# Antibody mutations at the surface of ribonuclease VapC

Target, ribonuclease VapC: MDKKALILCDTNIIVDYFREDPTIRKELDHIGFDRLSISAVTEAELYQGMYKKETRATKELINKFSIIHIDKYISQRFTQLLFEYYGGRLLIGDAAIAATALDMDLQLYTRNTKDFKFIKGIRLYKPKTNKIPTGH

Starting antibody Fv, numbered sequentially along each chain: VH: QVQLQQSGPELVRPGASVKMSCKASGYDSIYASMHWVKQRPGQALEWIGMIKIRRGLITLNQKFRGKATLNVDKSSNTAYMQLSSLTSEDSAVYYCARTQGYDNYWGQGTTLTVSS VL: DIQMTQSPASLSASVGETVTITCRASENILYELTWYQQKQGKSPQLLVYNADDLDEGVPSRFSGSGSGTQFSLKINSLQPEDFGGYFCQHTIDYPYTFGGGTKLEVK

Backbone model:
Amino acid sequence: MDKKALILCDTNIIVDYFREDPTIRKELDHIGFDRLSISAVTEAELYQGMYKKETRATKELINKFSIIHIDKYISQRFTQLLFEYYGGRLLIGDAAIAATALDMDLQLYTRNTKDFKFIKGIRLYKPKTNKIPTGH
Amino acid sequence: QVQLQQSGPELVRPGASVKMSCKASGYDSIYASMHWVKQRPGQALEWIGMIKIRRGLITLNQKFRGKATLNVDKSSNTAYMQLSSLTSEDSAVYYCARTQGYDNYWGQGTTLTVSS
Amino acid sequence: DIQMTQSPASLSASVGETVTITCRASENILYELTWYQQKQGKSPQLLVYNADDLDEGVPSRFSGSGSGTQFSLKINSLQPEDFGGYFCQHTIDYPYTFGGGTKLEVK
């Protein structure tokens, strides 16, 4: 972990992985779990959205990822992002995830690039399995 | 537009230390990383390390541990690198480079000559 | 450390020719490859990031390609200002190592 740079997954990637989306599963295997991380906000969102019968499976899922906690630097970046992108453009959970990616200089893996690509300085992970065809 | 101005050339004796600076100006961000890179004539570039400006978090190439020390003065928007126990192998051009997202800006380089 | 093997080390070509420079990584670096141009006596300048995304203002005759361990920089229809040095760099893991460089000279 000290040697490898991390890729931050948004909550929807983790949900899709949990629901056995074959594209997401293949992509995460390609990246390697020793490079994969989630925000503590993603962990909270997963708990908030789970059914009671999913409690054990959700905890086991979360344990596969490195958890990046929100410190004062990420927190300050988070509020700055919501100030800069006011008017409902950037949702609070997405802002926390984006702040983590920006402050830790991580690539963000998301299927909803339109929700993040307008954020200055953001780096979006380029998935191999979802690469836009080049015509051959 | 970010501009990076590095300190002037240095001529030093073996065994000494030197401290170089890299000042950023223009539209700049404390959320950037400052990198340092070594280039000897006819040789590949070597990544020395970086400092995340806001956090002060330093990551060094293990090859330069004990050789290079990185620092930043946020109030003056200036990064510093100190090189210690200088030898002729340390004679090179040293660049600073500032990154934020995919933005990538380089200083003009500082020439260090270590000579008896 | 991940080693970047860049080839060729030097290349002679004429204005109007098309050239290709390659970098091979010793490990999978996904798309985390950057191409720089460095003219004699100048600092490096960004050309391509994410393996195939051109930096703002870079002429479209430059193109990057590749993923994983094999990457290329192609320069179509060389112009006089294209002669100089070219370097690749990965940013997947620390240290962020560079390729050995390619010196592109006018024939």
């Amino acid at each position: 972990m000290d040697k490898k740079a991390l890729i931050l997954c948004d909550t929807n990637i983790i949900v899709d992985y949990f629901r056995e989306d074959p594209t997401i599963r293949k992509e995460l295997d390609h990246i390697g779990f020793d490079r994969l991380s989630i925000s503590a906000v993603t962990e909270a969102e997963l708990y908030q959205g789970m059914y009671k019968k999913e409690t054990r499976a959700t905890k086991e899922l979360i344990n596969k990822f490195s958890i990046i906690h929100i410190d004062k630097y990420i927190s300050q970046r988070f509020t700055q992002l919501l100030f800069e992108y006011y008017g409902g453009r950037l949702l609070i959970g997405d802002a926390a995830i984006a702040a983590t990616a920006l402050d830790m200089d991580l690539q963000l893996y998301t299927r909803n690039t339109k929700d993040f690509k307008f954020i200055k300085g953001i780096r979006l992970y380029k998935p191999k399995t979802n690469k836009i065809p080049t015509g051959h | 537009q970010v501009q990076l101005q590095q300190s002037g050339p240095e001529l030093v004796r073996p065994g000494a230390s030197v401290k170089m600076s890299c000042k950023a100006s223009g539209y700049d961000s404390i959320y950037a990383s400052m990198h340092w890179v070594k280039q000897r004539p006819g040789q590949a570039l070597e990544w020395i390390g970086m400092i995340k400006i806001r956090r002060g978090l330093i990551t060094l190439n293990q090859k330069f541990r004990g050789k290079a020390t990185l620092n930043v003065d946020k109030s003056s928007n200036t990064a510093y690198m100190q090189l210690s126990s200088l030898t002729s192998e340390d004679s090179a051009v040293y660049y600073c480079a500032r990154t934020q997202g995919y933005d990538n800006y380089w200083g003009q380089g500082t020439t260090l000559t270590v000579s008896s | 450390d991940i080693q970047m093997t860049q080839s060729p080390a030097s290349l002679s070509a004429s204005v109007g020719e098309t050239v290709t420079i390659t970098c091979r990584a010793s490990e999978n670096i996904l798309y985390e490859l950057t191409w720089y141009q460095q003219k004699q006596g100048k600092s490096p300048q960004l050309l391509v990031y994410n393996a195939d995304d051109l930096d703002e203002g870079v002429p479209s005759r430059f193109s990057g390609s590749g993923s994983g361990t094999q990457f290329s920089l192609k320069i179509n229809s060389l112009q006089p200002e294209d002669f100089g040095g070219y370097f690749c760099q990965h940013t997947i893991d620390y240290p962020y190592t560079f390729g050995g460089g390619t010196k592109l000279e006018v024939k």

Every structure here, and every gain, loss or neutral effect, is a computational estimate rather than a measurement.

## The CDR1 loops

Problem: Does the heavy Y31W design, mutated in CDR-H1, bind less well in prediction than the starting parent sequence?

Solution: No, it is predicted to bind about as well. Heavy Tyr31 rests against target Arg77. The larger tryptophan keeps that contact and adds packing and a hydrogen bond with target Gln80, without evident benefit. The parent sequence stays, since only improvements are carried forward.

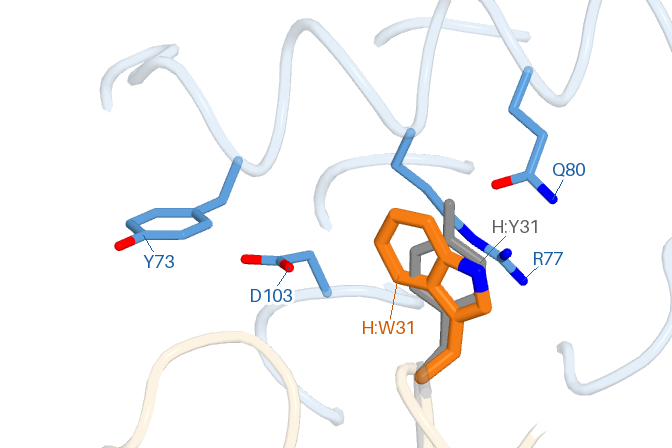
Heavy Y31W, with the old side chain gray, the new one orange, and target residues including Arg77 and Gln80 blue. Here and below, any dashes link polar atoms that lie close in one sampled model; a bond that most other predictions lack is treated as absent in the text.

Problem: Can you tell whether light L30I, in CDR-L1, loses or gains predicted affinity relative to the parent sequence?

Solution: It does neither appreciably. Light Leu30 lies against target His30, whereas isoleucine meets target Ile31. Nearby, light Glu32 loses its salt bridge to target Arg123 and light Asp52 gains one to target Lys128. These and other shifts may cancel out.

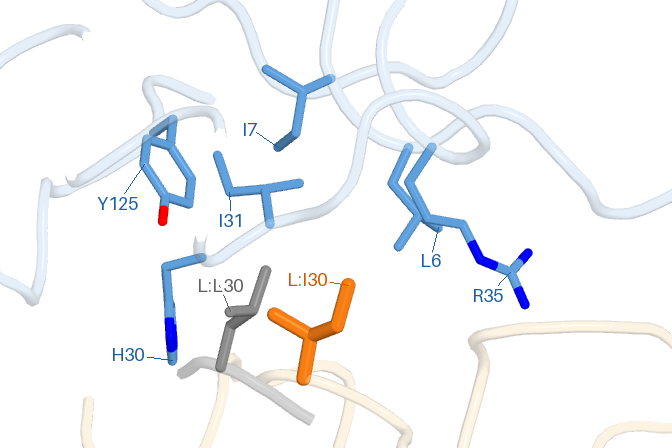
Light L30I near target His30, Ile31 and Tyr125.

Problem: What happens to binding when the same position carries light L30P?

Solution: Predicted binding deteriorates. Proline contacts target Tyr125 instead of His30, which light Asn28 now engages. Isoleucine also leaves target His30 but pays no penalty, so proline's restriction of the loop backbone is a likelier cause.

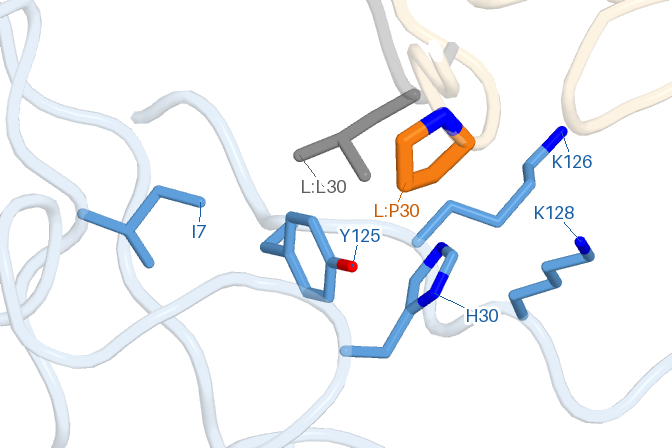
Light L30P near target His30 and Tyr125.

## The CDR3 loops and heavy Arg55

Problem: Is the light D93W design, mutated in CDR-L3, predicted to bind less well than the parent sequence?

Solution: Yes, less well. Light Asp93 touches target Lys4, hydrogen-bonds to the backbone of target Ala5 and forms a salt bridge with target Arg35. Tryptophan spreads across target Lys3, Lys4 and Leu6 but makes neither polar interaction. Extra packing seems a poor substitute for a carboxylate in this basic patch.

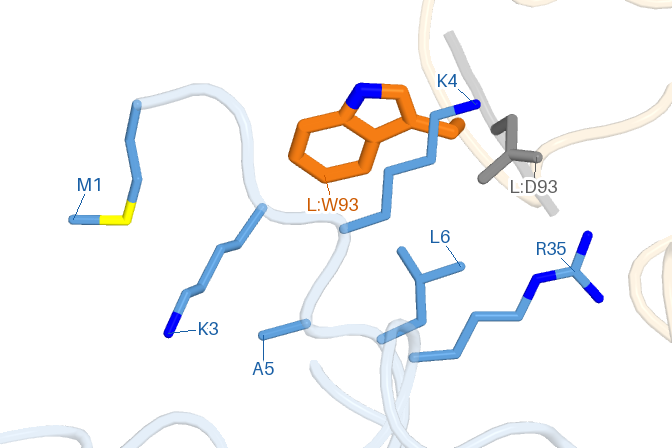
Light D93W near target Lys4, Ala5 and Arg35.

Problem: Does heavy G101R, in CDR-H3, lose or gain predicted affinity relative to the parent sequence?

Solution: It loses a great deal. Heavy Gly101 only grazes target Gly121 and Arg123, and with arginine the complex cannot be modelled reliably. There are no new contacts to interpret, but the loop may need glycine's small size or backbone freedom.

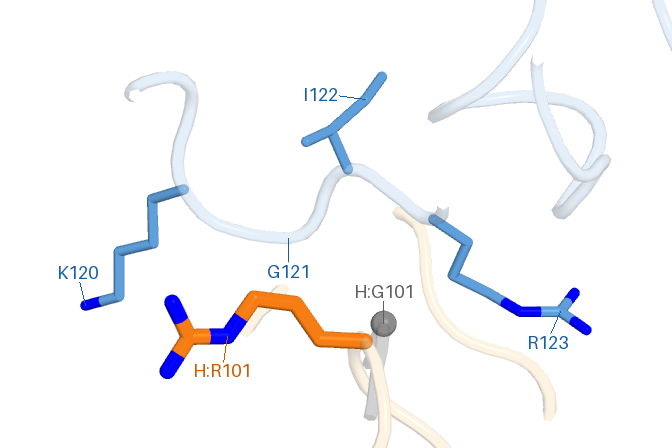
Heavy G101R near target Gly121 and Arg123.

Problem: What happens to binding when CDR-L3 carries light I92W?

Solution: Binding is expected to stay level. Tryptophan preserves isoleucine's packing and backbone hydrogen bond with target Arg35 and also reaches target His30 and Ile31. The heavy chain gains contacts too, but salt bridges from light Glu32 to target Arg123 and light Asp53 to target Lys126 disappear, perhaps offsetting the additions.

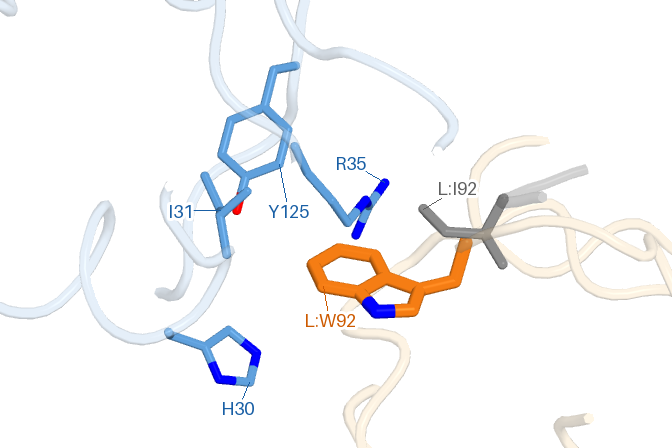
Light I92W near target His30, Ile31 and Arg35.

Problem: Is the heavy R55H design, mutated in CDR-H2, expected to bind less well than the parent sequence?

Solution: Yes, predicted binding weakens. Heavy Arg55 forms salt bridges with target Asp71 and Asp103 while leaning on target Tyr73. Histidine retains the tyrosine contact and hydrogen-bonds to Asp103, but it is shorter and mostly uncharged. Losing the salt bridges probably explains the decline.

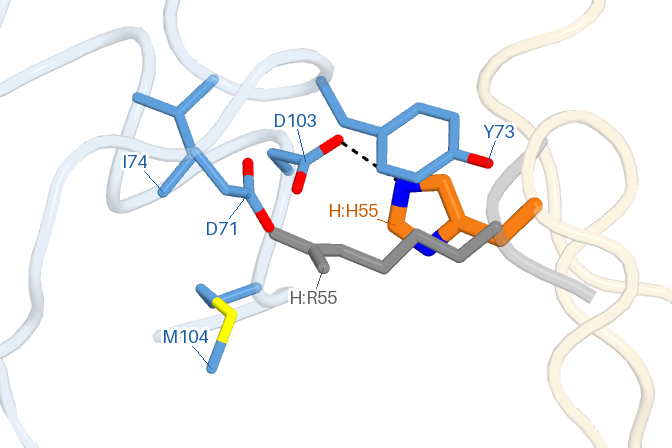
Heavy R55H near target Asp71, Tyr73 and Asp103.

Problem: Would you expect heavy R55V to lose or gain affinity relative to the parent sequence?

Solution: It loses predicted affinity sharply, and no dependable binding arrangement emerges. Valine's short, nonpolar side chain can offer the target's aspartates neither arginine's charge nor histidine's hydrogen bond, which may be why its penalty is larger.

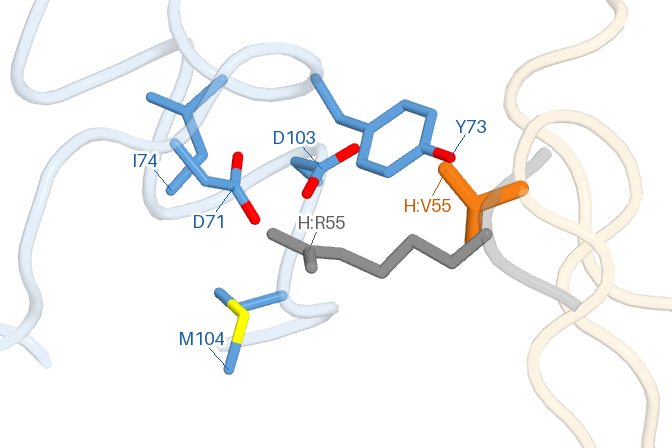
Heavy R55V near target Asp71, Tyr73 and Asp103.

Problem: What happens to binding when CDR-H3 carries heavy G101Q?

Solution: Computed binding deteriorates severely. Glycine sits just within reach of target Gly121 and Arg123, while glutamine leaves the antibody's placement uncertain. Because neutral glutamine fares poorly like arginine, charge repulsion alone is an unlikely explanation. Crowding or backbone strain would fit both.

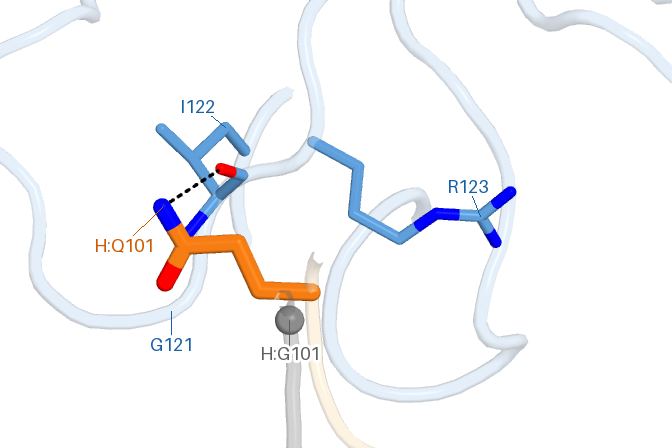
Heavy G101Q near target Gly121, Ile122 and Arg123.

Problem: Is the light I92L design, mutated in CDR-L3, predicted to bind less well than the parent sequence?

Solution: No, it is predicted to bind better, and it becomes the parent sequence. Leucine still lies against target Arg35 but lacks isoleucine's backbone hydrogen bond to it. The contacts do not explain the gain, although moving the side-chain branch away from the backbone might ease the fit.

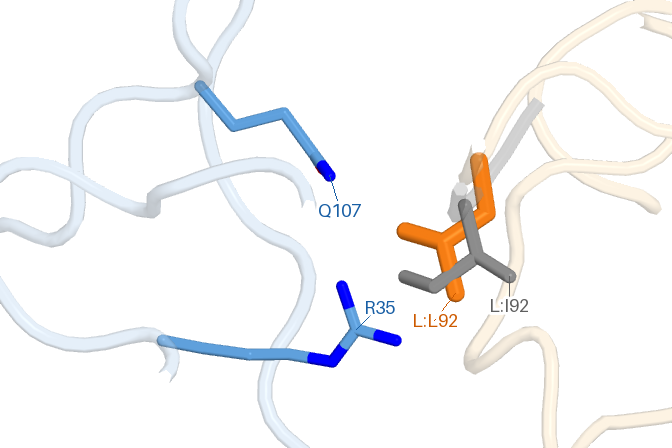
Light I92L near target Arg35 and Gln107.

## Around target Met104 and Asp105

Problem: Does heavy K52L, in CDR-H2, lose or gain predicted affinity relative to the parent sequence, which now includes light I92L?

Solution: It gains, and the mutation joins the parent sequence. Lysine's salt bridge with target Asp105 gives way to leucine packing against target Met104 and Asp105. Around it, heavy Ser33 gains a hydrogen bond to target Asp105, heavy Arg54 a salt bridge to target Asp103, and heavy Arg55 contact with target Met104. A closer fit here apparently outweighs the losses, which include salt bridges from light Glu32 to target Arg123 and light Asp93 to target Arg35.

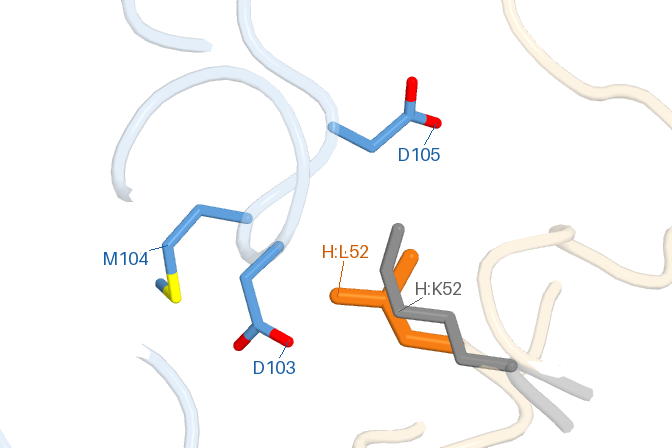
Heavy K52L near target Asp103, Met104 and Asp105.

Problem: What happens to binding when this parent sequence also carries heavy S33P, in CDR-H1?

Solution: Modelled binding deteriorates. Proline touches target Asp105 but has no hydroxyl to reproduce serine's hydrogen bond, and heavy Leu52 loses contact with that aspartate. The missing bond, a stiffer loop or both could be responsible.

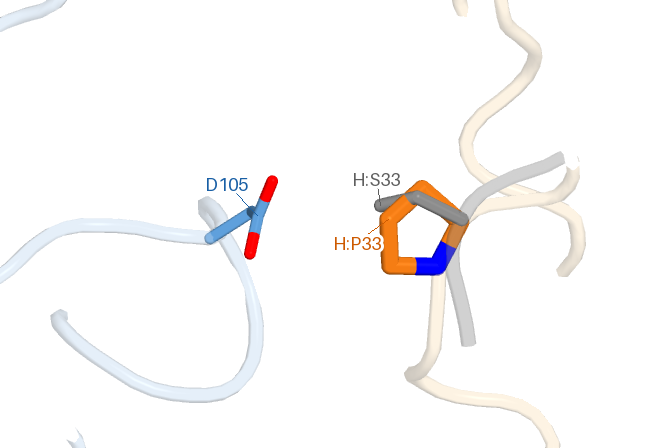
Heavy S33P near target Asp105.

Problem: Is the heavy L52N design, mutated in CDR-H2, expected to bind less well than the parent sequence?

Solution: Yes, less well. Leucine covers target Met104 and Asp105, whereas asparagine merely brushes target Asp103. Heavy Ser33 loses its hydrogen bond and heavy Arg55 its contact with target Met104, although light Asp93 regains its bridge to target Arg35. Leucine thus outperforms both a charged and a neutral polar residue, suggesting that hydrophobic packing matters here.

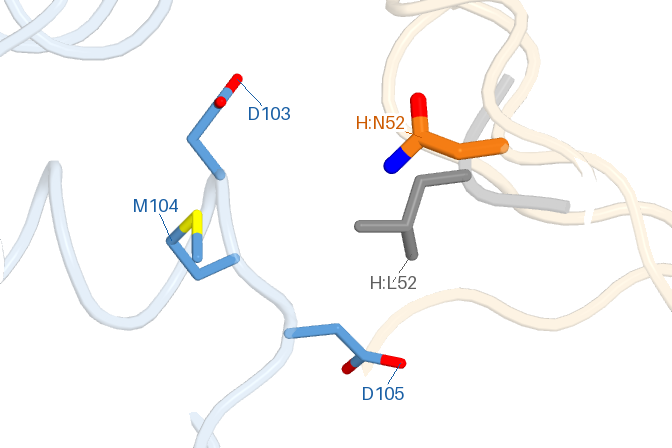
Heavy L52N near target Asp103, Met104 and Asp105.

## Beside target Lys120, Gln107 and the N-terminus

Problem: Can you tell whether heavy Y27K, in CDR-H1, loses or gains predicted affinity relative to the parent sequence?

Solution: There is neither a clear gain nor a loss. Tyrosine scarcely reaches target Lys120, and lysine makes no consistent target contact. The position is probably too peripheral to matter much.

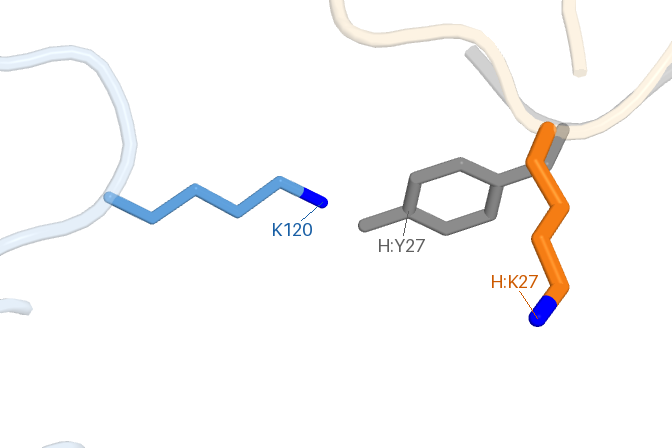
Heavy Y27K near target Lys120.

Problem: What happens to binding when CDR-L1 carries light E32S?

Solution: Predicted binding stays level. Glutamate hydrogen-bonds to target Gln107, which the shorter serine hardly reaches. Some hydrogen bonds elsewhere also vanish, while light Asp93 recovers its salt bridge to target Arg35. The Gln107 bond appears either dispensable or compensated.

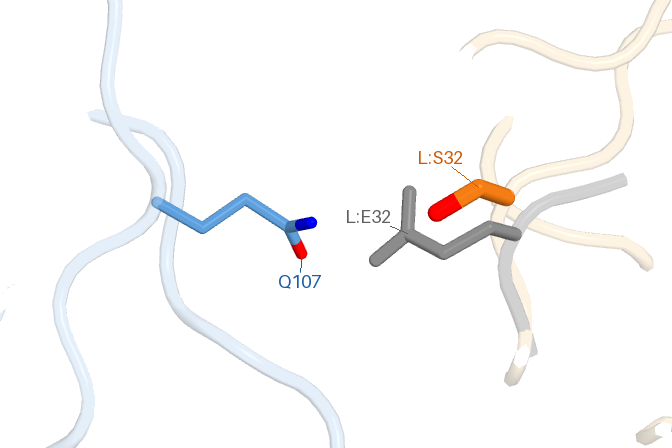
Light E32S near target Gln107.

Problem: With light Leu92 and heavy Leu52 in place, is a light D93W design predicted to bind less well than the parent sequence?

Solution: Yes, far less well. Here the CDR-L3 aspartate makes packing contact and a salt bridge with target Lys4, plus its hydrogen bond to the target's Ala5 backbone. Tryptophan abandons these to rest on target Arg35, and light Tyr94 loses contact with target Ala5. Both D93W designs sacrifice a salt bridge and the Ala5 bond, suggesting that the aspartate anchors this loop.

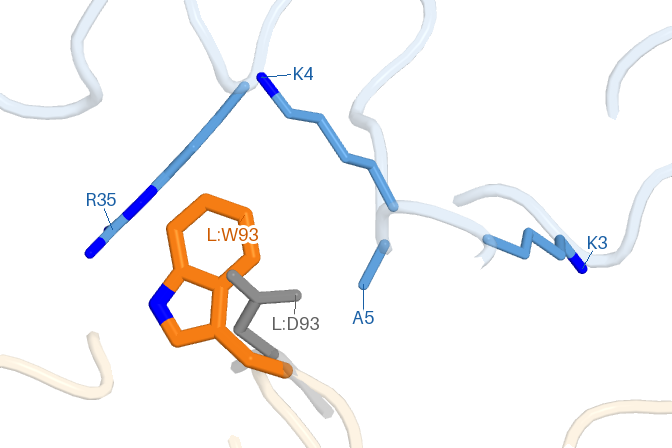
Light D93W near target Lys3, Lys4, Ala5 and Arg35.

## The whole interface

The best design combines light I92L with heavy K52L and is predicted to bind far better than the start, with a confidently modelled interface.

Its sequence is: VH: QVQLQQSGPELVRPGASVKMSCKASGYDSIYASMHWVKQRPGQALEWIGMILIRRGLITLNQKFRGKATLNVDKSSNTAYMQLSSLTSEDSAVYYCARTQGYDNYWGQGTTLTVSS VL: DIQMTQSPASLSASVGETVTITCRASENILYELTWYQQKQGKSPQLLVYNADDLDEGVPSRFSGSGSGTQFSLKINSLQPEDFGGYFCQHTLDYPYTFGGGTKLEVK

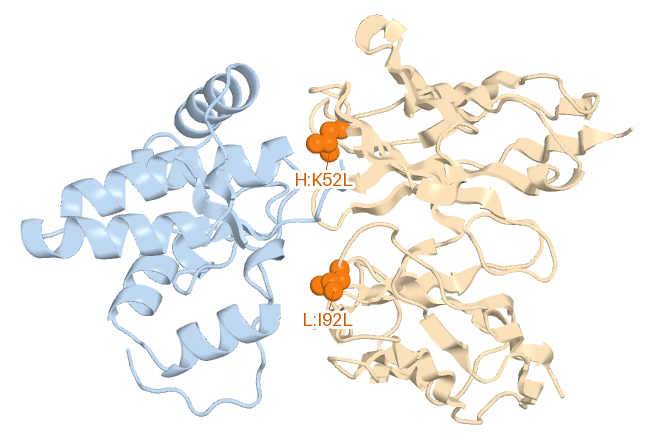
The final complex, with the target pale blue, the antibody pale orange, and the side chains changed by light I92L and heavy K52L as orange spheres.

At the target's acidic patch, the predictions favor a long, positive side chain at heavy 55, where arginine reaches target Asp71 and Asp103. Beside it they favor hydrophobic heavy Leu52 against target Met104 and the small hydroxyl-bearing heavy Ser33 at target Asp105. At the basic patch, they favor light Leu92 against target Arg35 and acidic light Asp93 at target Lys4 and Ala5. Heavy 101 is best left as glycine.

Other modelled contacts remain untested by mutation: heavy Arg54 with target Tyr73, Gln76 and Asp103, heavy Tyr102 with target Arg123 and Leu124, and light Asp52 and Asp53 with target Lys126. Heavy 27, heavy 31 and light 32 tolerate the replacements tried, without benefit.

The predictions disfavor long side chains at heavy 101, removing the charge at heavy 55, polar residues at heavy 52, tryptophan at light 93, and proline at light 30 or heavy 33. Enlarging a side chain to tryptophan brings no predicted gain wherever it is tried, so matching each patch's shape and chemistry appears more useful than adding bulk.